A minibinder against an actinomycete universal stress protein

An exposed β-strand edge poses a double problem for a binder: its backbone amides and carbonyls need hydrogen-bond partners, while the hydrophobic side chains around it need nonpolar cover. This site, on a universal stress protein family member from Actinomycetes, combines such an edge with neighbouring helices and a proline-containing loop. All structures and binding outcomes here were computed, and none was measured in an experiment.

Target sequence: MAGRIVVGVDGSEPSLKALTWAAGQAALTGDSLRAVIAWEYPASWTTAPGVPPDFNPELLAEQILDESLAKALDPAVAAGVTRTVVSGNPAQALIDQAEGASLLVVGDRGHSGFKAAVLGSVSTRVAQHAPCPVVVVRGA

Starting binder sequence: HISLNVDMRIEDGKIVVDIEYARSRGGDRPEFIERNYIYVNLRSPDEFPTLMLILERVVLLLSQ

Structure prediction before any mutation:
């Protein structure tokens, strides 16, 4: 029975490396690949500077996911990826999506990480709490 | 040239596997060496088959 590999995507270089790695693993095992992006509205009472009045974080997340698939994967491979856009905390969203999965794949940092830094908070929480094996892909 | 370094340990009841692998594309010069690092976290030995598939892939990749 073919399984499911879940990969976390946030548009950052570490997440693109994780996405490419996950696709290679899925191709080897025959598992399906699900790419997950989580979005949150900016802090409840604050708005990030420079946000346009028509800002839609769900649509932005969908765009980031599409661009990530295009950057990281050949078009034929990208067409076979299940796209999942959810609202909420990224680590919790990934943990929830990993229920019943064969593997969860994440990058070692988000947008604020250093190349040689230790695991970011999302990857650390996911590695500790996911209901399946976790691969953390580090940047060189 | 290729290299593979695997370090496995048990921490707080979980199995943590550090995998570093590298492939030279055209010699020993640093700019021709691709290095990759992954961490695999497993909850129990029941998940070793998943680890074996990952290692198999790494070996196949390095052999190409």
């Amino acid at each position: 029975m073919a399984g499911r590999i879940v990969v976390g995507v946030d548009g950052s270089e570490p997440s693109l490396k994780a996405l490419t790695w996950a696709a290679g693993q899925a191709a080897l095992t025959g598992d399906s690949l699900r790419a997950v992006i989580a979005w949150e509205y900016p802090a409840s009472w604050t708005t990030a500077p420079g946000v346009p009045p028509d800002f839609n974080p769900e649509l932005l997340a969908e765009q980031i996911l599409d661009e990530s698939l295009a950057k990281a994967l050949d078009p034929a491979v990208a067409a076979g990826v299940t796209r999942t856009v959810v609202s909420g905390n990224p680590a919790q969203a990934l943990i929830d999506q990993a229920e019943g999965a064969s593997l969860l794949v994440v990058g070692d940092r988000g947008h604020s990480g250093f190349k040689a830094a230790v695991l970011g908070s999302v990857s650390t929480r996911v590695a500790q709490h996911a209901p399946c094996p976790v691969v953390v892909v580090r940047g060189a | 040239h290729i290299s593979l370094n695997v370090d496995m340990r048990i921490e707080d009841g979980k199995i943590v596997v550090d995998i570093e692998y590298a492939r030279s594309r055209g010699g020993d010069r640093p700019e021709f060496i691709e290095r990759n690092y992954i961490y695999v976290n497993l909850r129990s030995p029941d998940e070793f088959p998943t680890l074996m598939l990952i290692l198999e892939r790494v070996v196949l990749l390095l052999s190409q």

In the starting model, the binder's third strand paired with the target backbone at V134, V136 and R138, and the binder's helix lay across target P133, W21 and Q25. Each step made one mutation in the working design, the best binder up to that point, and was compared with it.

1. The I54N variant was predicted to engage the target far less strongly than the starting design did. Binder I54, on the helix, had rested against target W21, and with asparagine there the binder could not be placed reliably. A polar amide probably paid too much to shed its water beside the indole ring.

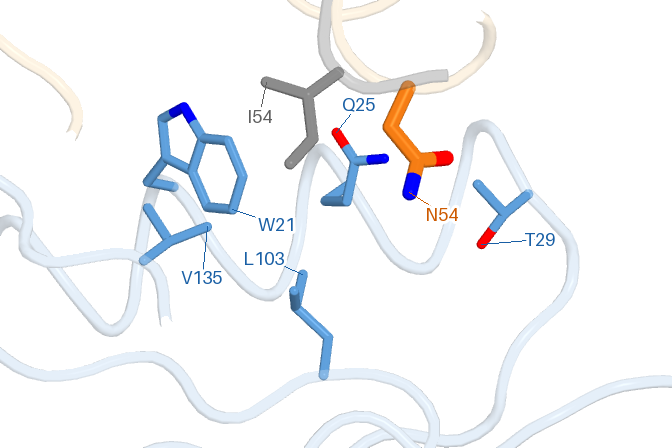
I54N, with the old side chain in gray, the new one in orange, and target W21, Q25, T29, L103 and V135 in blue. These views use one predicted model apiece and draw its polar contacts as dashes; the text goes by what most predictions agree on, which may be fewer bonds.

2. After I38Y, the binder showed a loss in predicted affinity. On the third strand, I38 had touched target W21, V135 and V137. Tyrosine gave up V135, although it added a hydrogen bond to W21 and binder N41 gained one to the backbone of target A127. An aliphatic fit seemed to matter more here than added polar contacts.

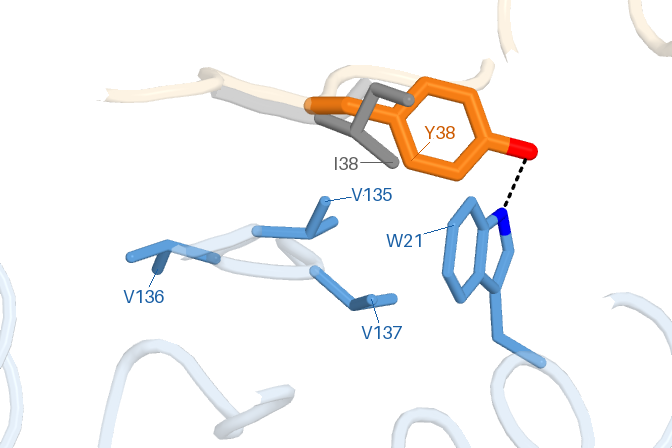
I38Y beside target W21, V135, V136 and V137.

3. The computed effect of Y39V on affinity was beneficial, and this variant became the working design. Binder Y39, on the pairing strand, had lain against target L119, V136 and R138. Valine kept only the R138 contact and the backbone hydrogen bond to V136, but binder N41 gained packing and hydrogen bonding with target V134. The β-branched residue may have favoured strand geometry and let the edges pair more closely.

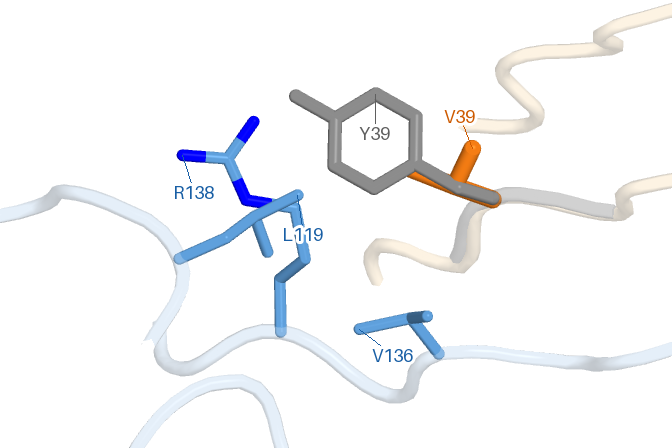
Y39V with target L119, V136 and R138.

4. The I54T variant bound far more weakly in the prediction than the working design did. Where isoleucine had met target W21, threonine left no dependable model of the complex. Threonine keeps the β-branch, so this result and I54N together suggested a need for nonpolar bulk.

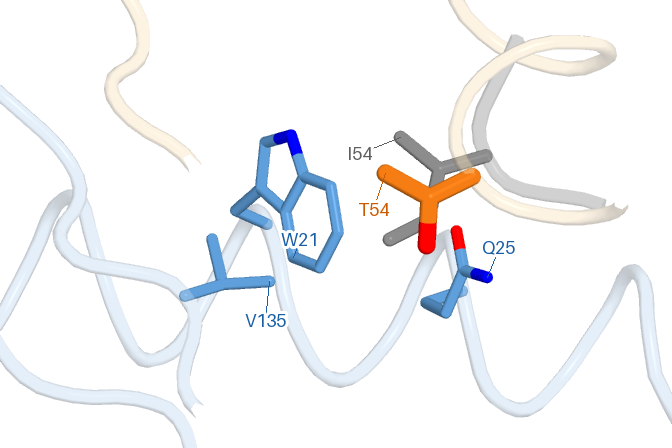
I54T near target W21, Q25 and V135.

5. After I38L, predicted affinity was about level with the working design, and isoleucine stayed. Leucine reached the same target residues, W21, V135 and V137, as might be expected of an isomer. Binder Y21 lost a hydrogen bond to target W21, and binder N41 lost its recent gains at target V134, without evident cost.

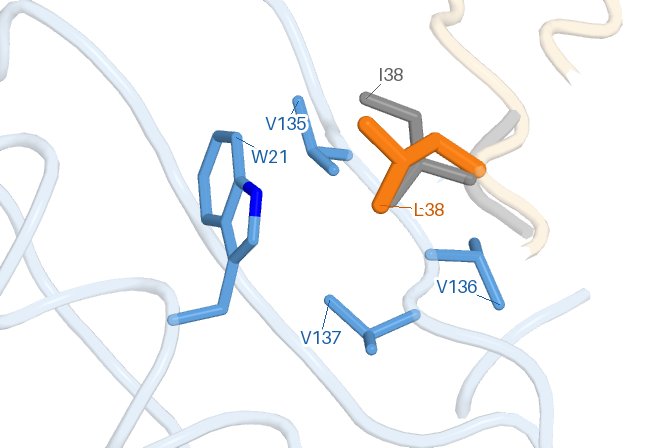
I38L among target W21, V135, V136 and V137.

6. No real effect on affinity was predicted for L60N, and it was not kept. Neither residue made a lasting target contact from this position on the binder's helix, which probably explains why asparagine was tolerated here and not at position 54.

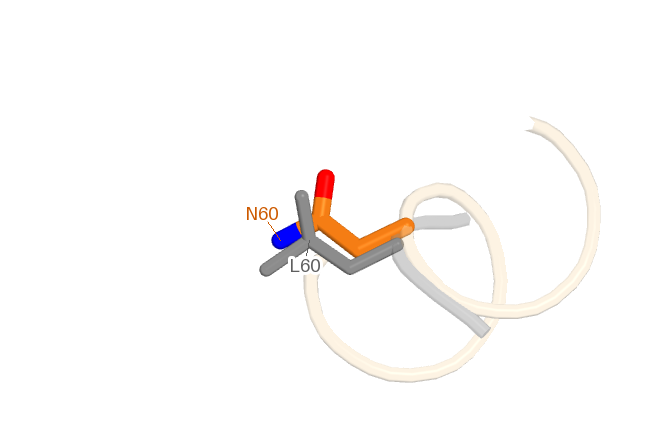
L60N, with no target residue near enough to be drawn.

7. The Y37Q variant was modelled as engaging the target less strongly than the working design. Binder Y37 had paired with the backbone of target R138 and leaned against that residue. With glutamine the strand slipped register: binder R35 now paired with target R138, Q37 with target V136, and V39 with target V134. Binder I38 came away from target W21 and V137. The aromatic ring may have helped hold the register that seated I38.

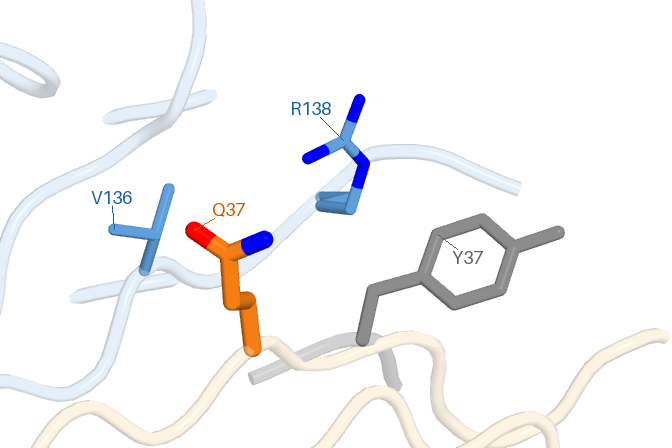
Y37Q with target V136 and R138, the old binder superposed on the new pose.

8. With R43L, the binder lost predicted affinity. R43, in the loop after the pairing strand, had touched target P131 and hydrogen-bonded to its backbone. Leucine contacted target P131 and C132 but offered no side-chain donor, a likely reason for the loss. Hydrogen bonds from binder K14 to target Q128 and from binder Y21 to target W21 also disappeared.

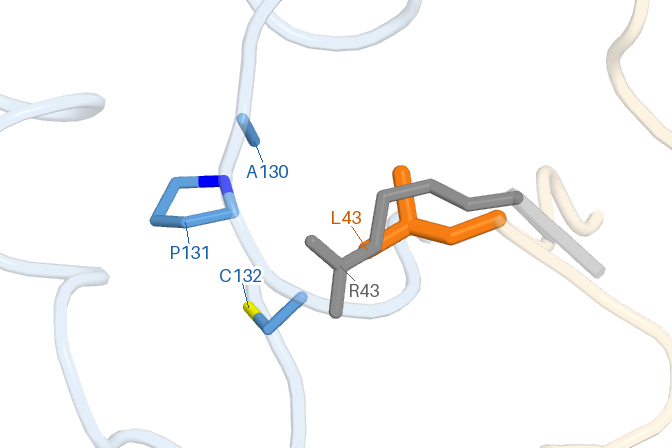
R43L beside target A130, P131 and C132.

9. The expected effect of R57S on affinity was negligible, and arginine remained. From the binder's helix, R57 had stretched over target W21, G24, Q25 and L28, hydrogen-bonding to Q25 and the W21 backbone. Serine kept only a bond to Q25, while binder I54 gained a contact with target L103. Arginine's broad footprint was apparently worth less than it looked.

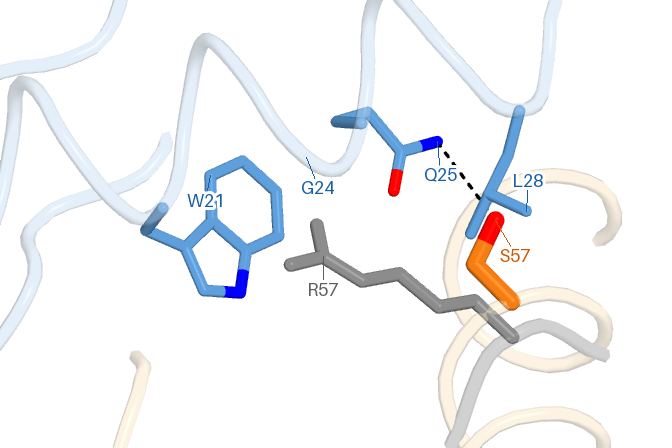
R57S facing target W21, G24, Q25 and L28.

10. The I54F variant was predicted to bind about as strongly as the working design and was not adopted. Phenylalanine met target W21 and V135, consistent with a need for hydrophobic bulk, but the binder shifted. Its R35 replaced Y37 in pairing with target R138, its D18 formed a salt bridge to that arginine, and its I38 left target W21. The gains and losses may have cancelled.

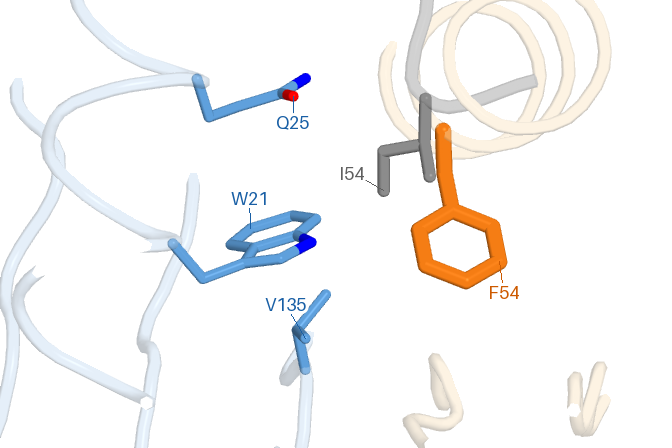
I54F with target W21, Q25 and V135.

11. After R43E, computed affinity fell below that of the working design. Arginine's contacts with target P131 were gone, and glutamate found no stable partner. A carboxylate cannot donate a hydrogen bond to a backbone carbonyl, which plausibly made it a poor match for this target loop.

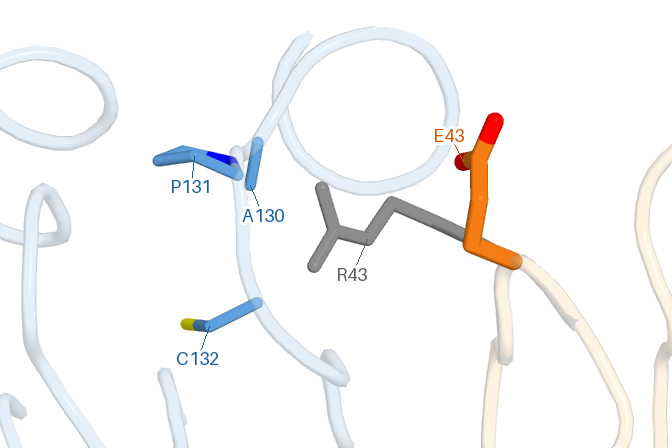
R43E near target A130, P131 and C132.

12. For I38V, essentially no effect on affinity was predicted, and the working design stood. Valine still reached target W21, V135 and V137. Taken with leucine and tyrosine, this suggested that the patch accepted various aliphatic shapes more readily than a large, polar-tipped ring.

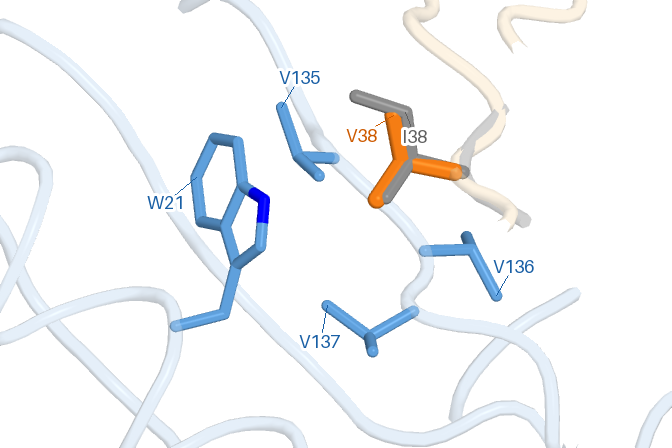
I38V against target W21, V135, V136 and V137.

13. The V40K variant was predicted to hold the target far less strongly than the working design did. Binder V40 had sat against target V135 within the paired strands, and lysine yielded no trustworthy bound arrangement. Burying a long, charged side chain at this nonpolar seam was the probable difficulty.

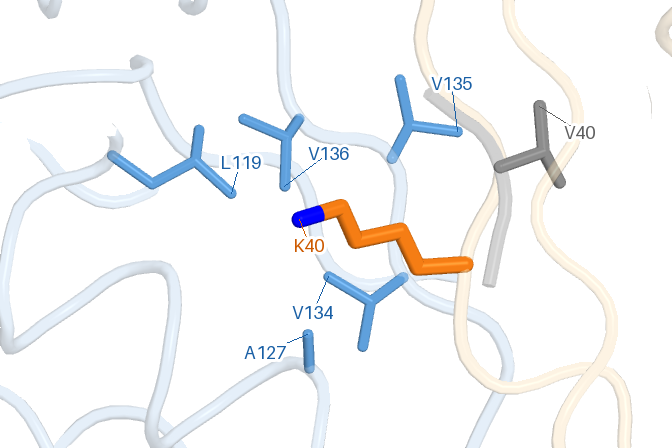
V40K laid onto the earlier design's pose, with target L119, A127, V134, V135 and V136.

14. R43I left the binder with lower modelled affinity. Like leucine, isoleucine touched target P131 and C132 without the hydrogen bond to the P131 backbone, and binder Y21 again lost its bond to target W21. Every replacement for R43 lacked a side-chain donor and a positive charge, so either feature could have mattered.

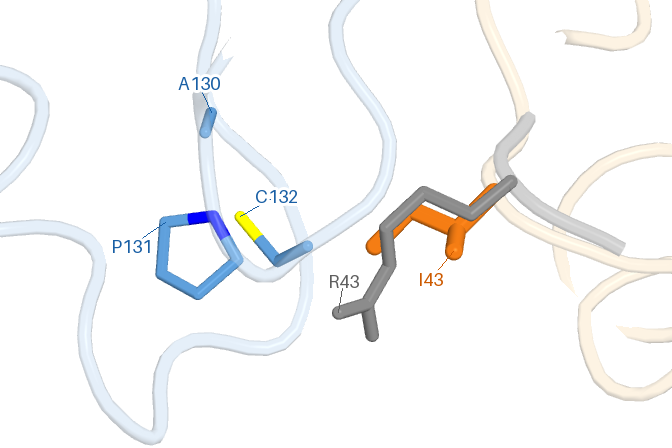
R43I alongside target A130, P131 and C132.

15. The predicted effect of L53K on affinity was neutral, and leucine was retained. On the binder's helix, L53 had only grazed target Q25, L28 and T29, whereas lysine settled against T29. At this peripheral position its charge could presumably stay in water.

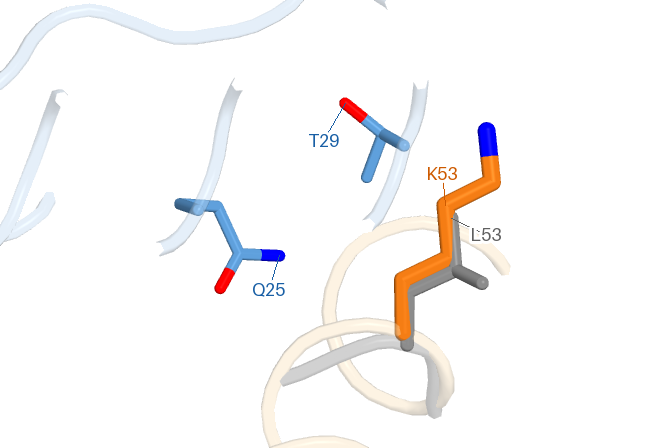
L53K near target Q25 and T29.

16. The N41Q variant was computed to engage the target about as strongly as the working design and was set aside. On the pairing strand, glutamine preserved the contact with target A127 and the main-chain pairing with target V134. It lost asparagine's additional hydrogen bond and packing at V134, which therefore seemed dispensable.

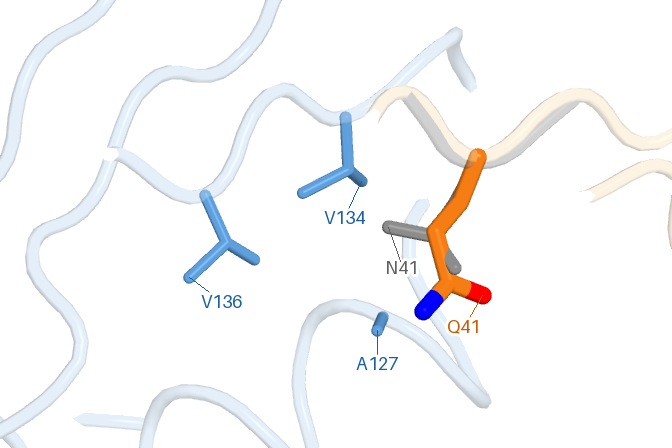
N41Q with target A127, V134 and V136.

17. After N41W, the binder showed a gain in predicted affinity, and the mutation joined Y39V in the working design. Tryptophan kept the contact with target A127 and the pairing with target V134, while shedding asparagine's other V134 contacts. Glutamine had done the same, so the contacts did not explain the gain. The larger ring may have covered more nonpolar surface.

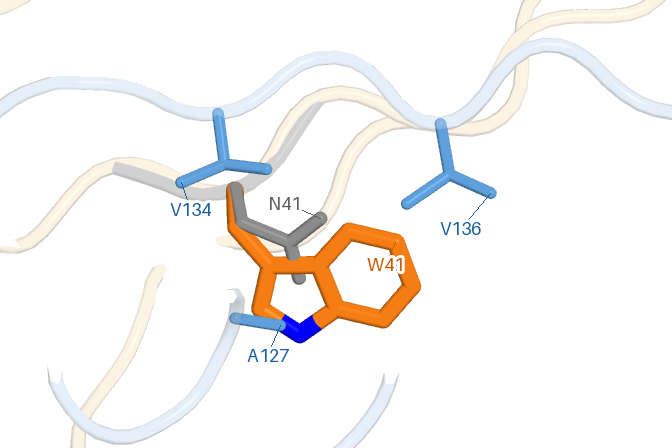
N41W with target A127, V134 and V136.

18. The modelled effect of R57H on affinity was favourable, and it too was carried forward. Histidine still lay against target W21, G24 and Q25 and hydrogen-bonded to Q25, but lost target L28 and the bond to the W21 backbone. New contacts formed between binder L53 and target T29, binder I54 and target V135, and binder E56 and target L28. A compact ring perhaps let the helix settle while preserving packing that serine could not supply.

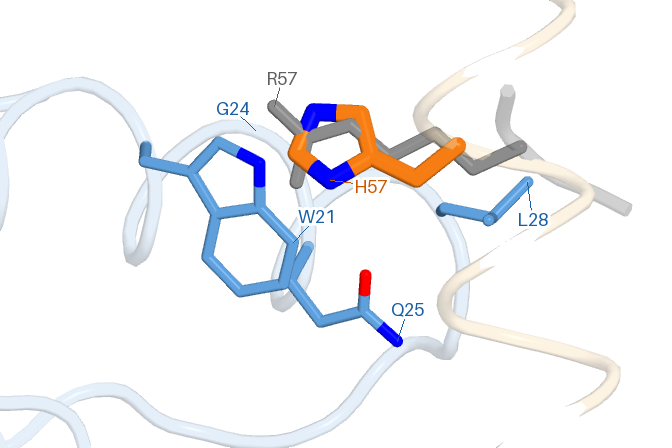
R57H facing target W21, G24, Q25 and L28.

19. The Y21L variant was expected to bind less strongly than the working design and was dropped. Binder Y21, on the second strand, by then only brushed target W21. Leucine made no persistent target contact, and binder I38 lost its contact with target V135. Tyrosine may have acted indirectly, by supporting the neighbouring strand.

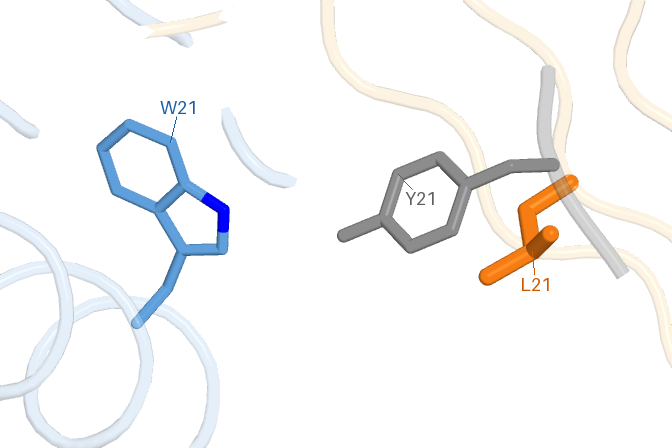
Binder mutation Y21L near target W21.

The best design overall came from step 18 and carried Y39V, N41W and R57H. It was predicted to bind far better than the start, with a confidently modelled interface.

Final binder sequence: HISLNVDMRIEDGKIVVDIEYARSRGGDRPEFIERNYIVVWLRSPDEFPTLMLILEHVVLLLSQ

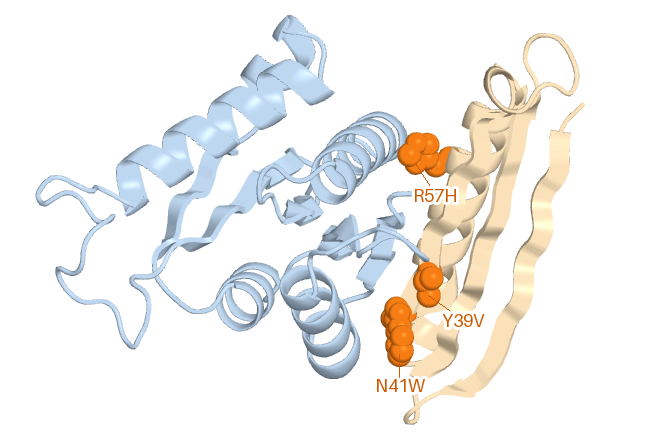
The whole final complex, with the target in pale blue, the binder in pale orange and the side chains that differ from the start as orange spheres.

Against this target, the predictions favoured a binder strand paired in register with target V134, V136 and R138. Along that strand they preferred tyrosine to glutamine at 37, an aliphatic residue at 38 against target W21, V135 and V137, and valine to tyrosine at 39. They also favoured valine at 40 against target V135 and tryptophan at 41 against target A127. In the following binder loop, arginine was preferred at 43, where it could hydrogen-bond to the backbone of target P131.

On the binder's helix, the predictions favoured a sizeable hydrophobic residue at 54 against target W21 and histidine at 57 against target W21, G24 and Q25, while positions 53 and 60 tolerated the polar residues tried. They weighed most heavily against small polar residues at binder position 54 and lysine at 40. They also disfavoured tyrosine at 38, aliphatic or acidic residues at 43, and leucine in place of the binder's Y21.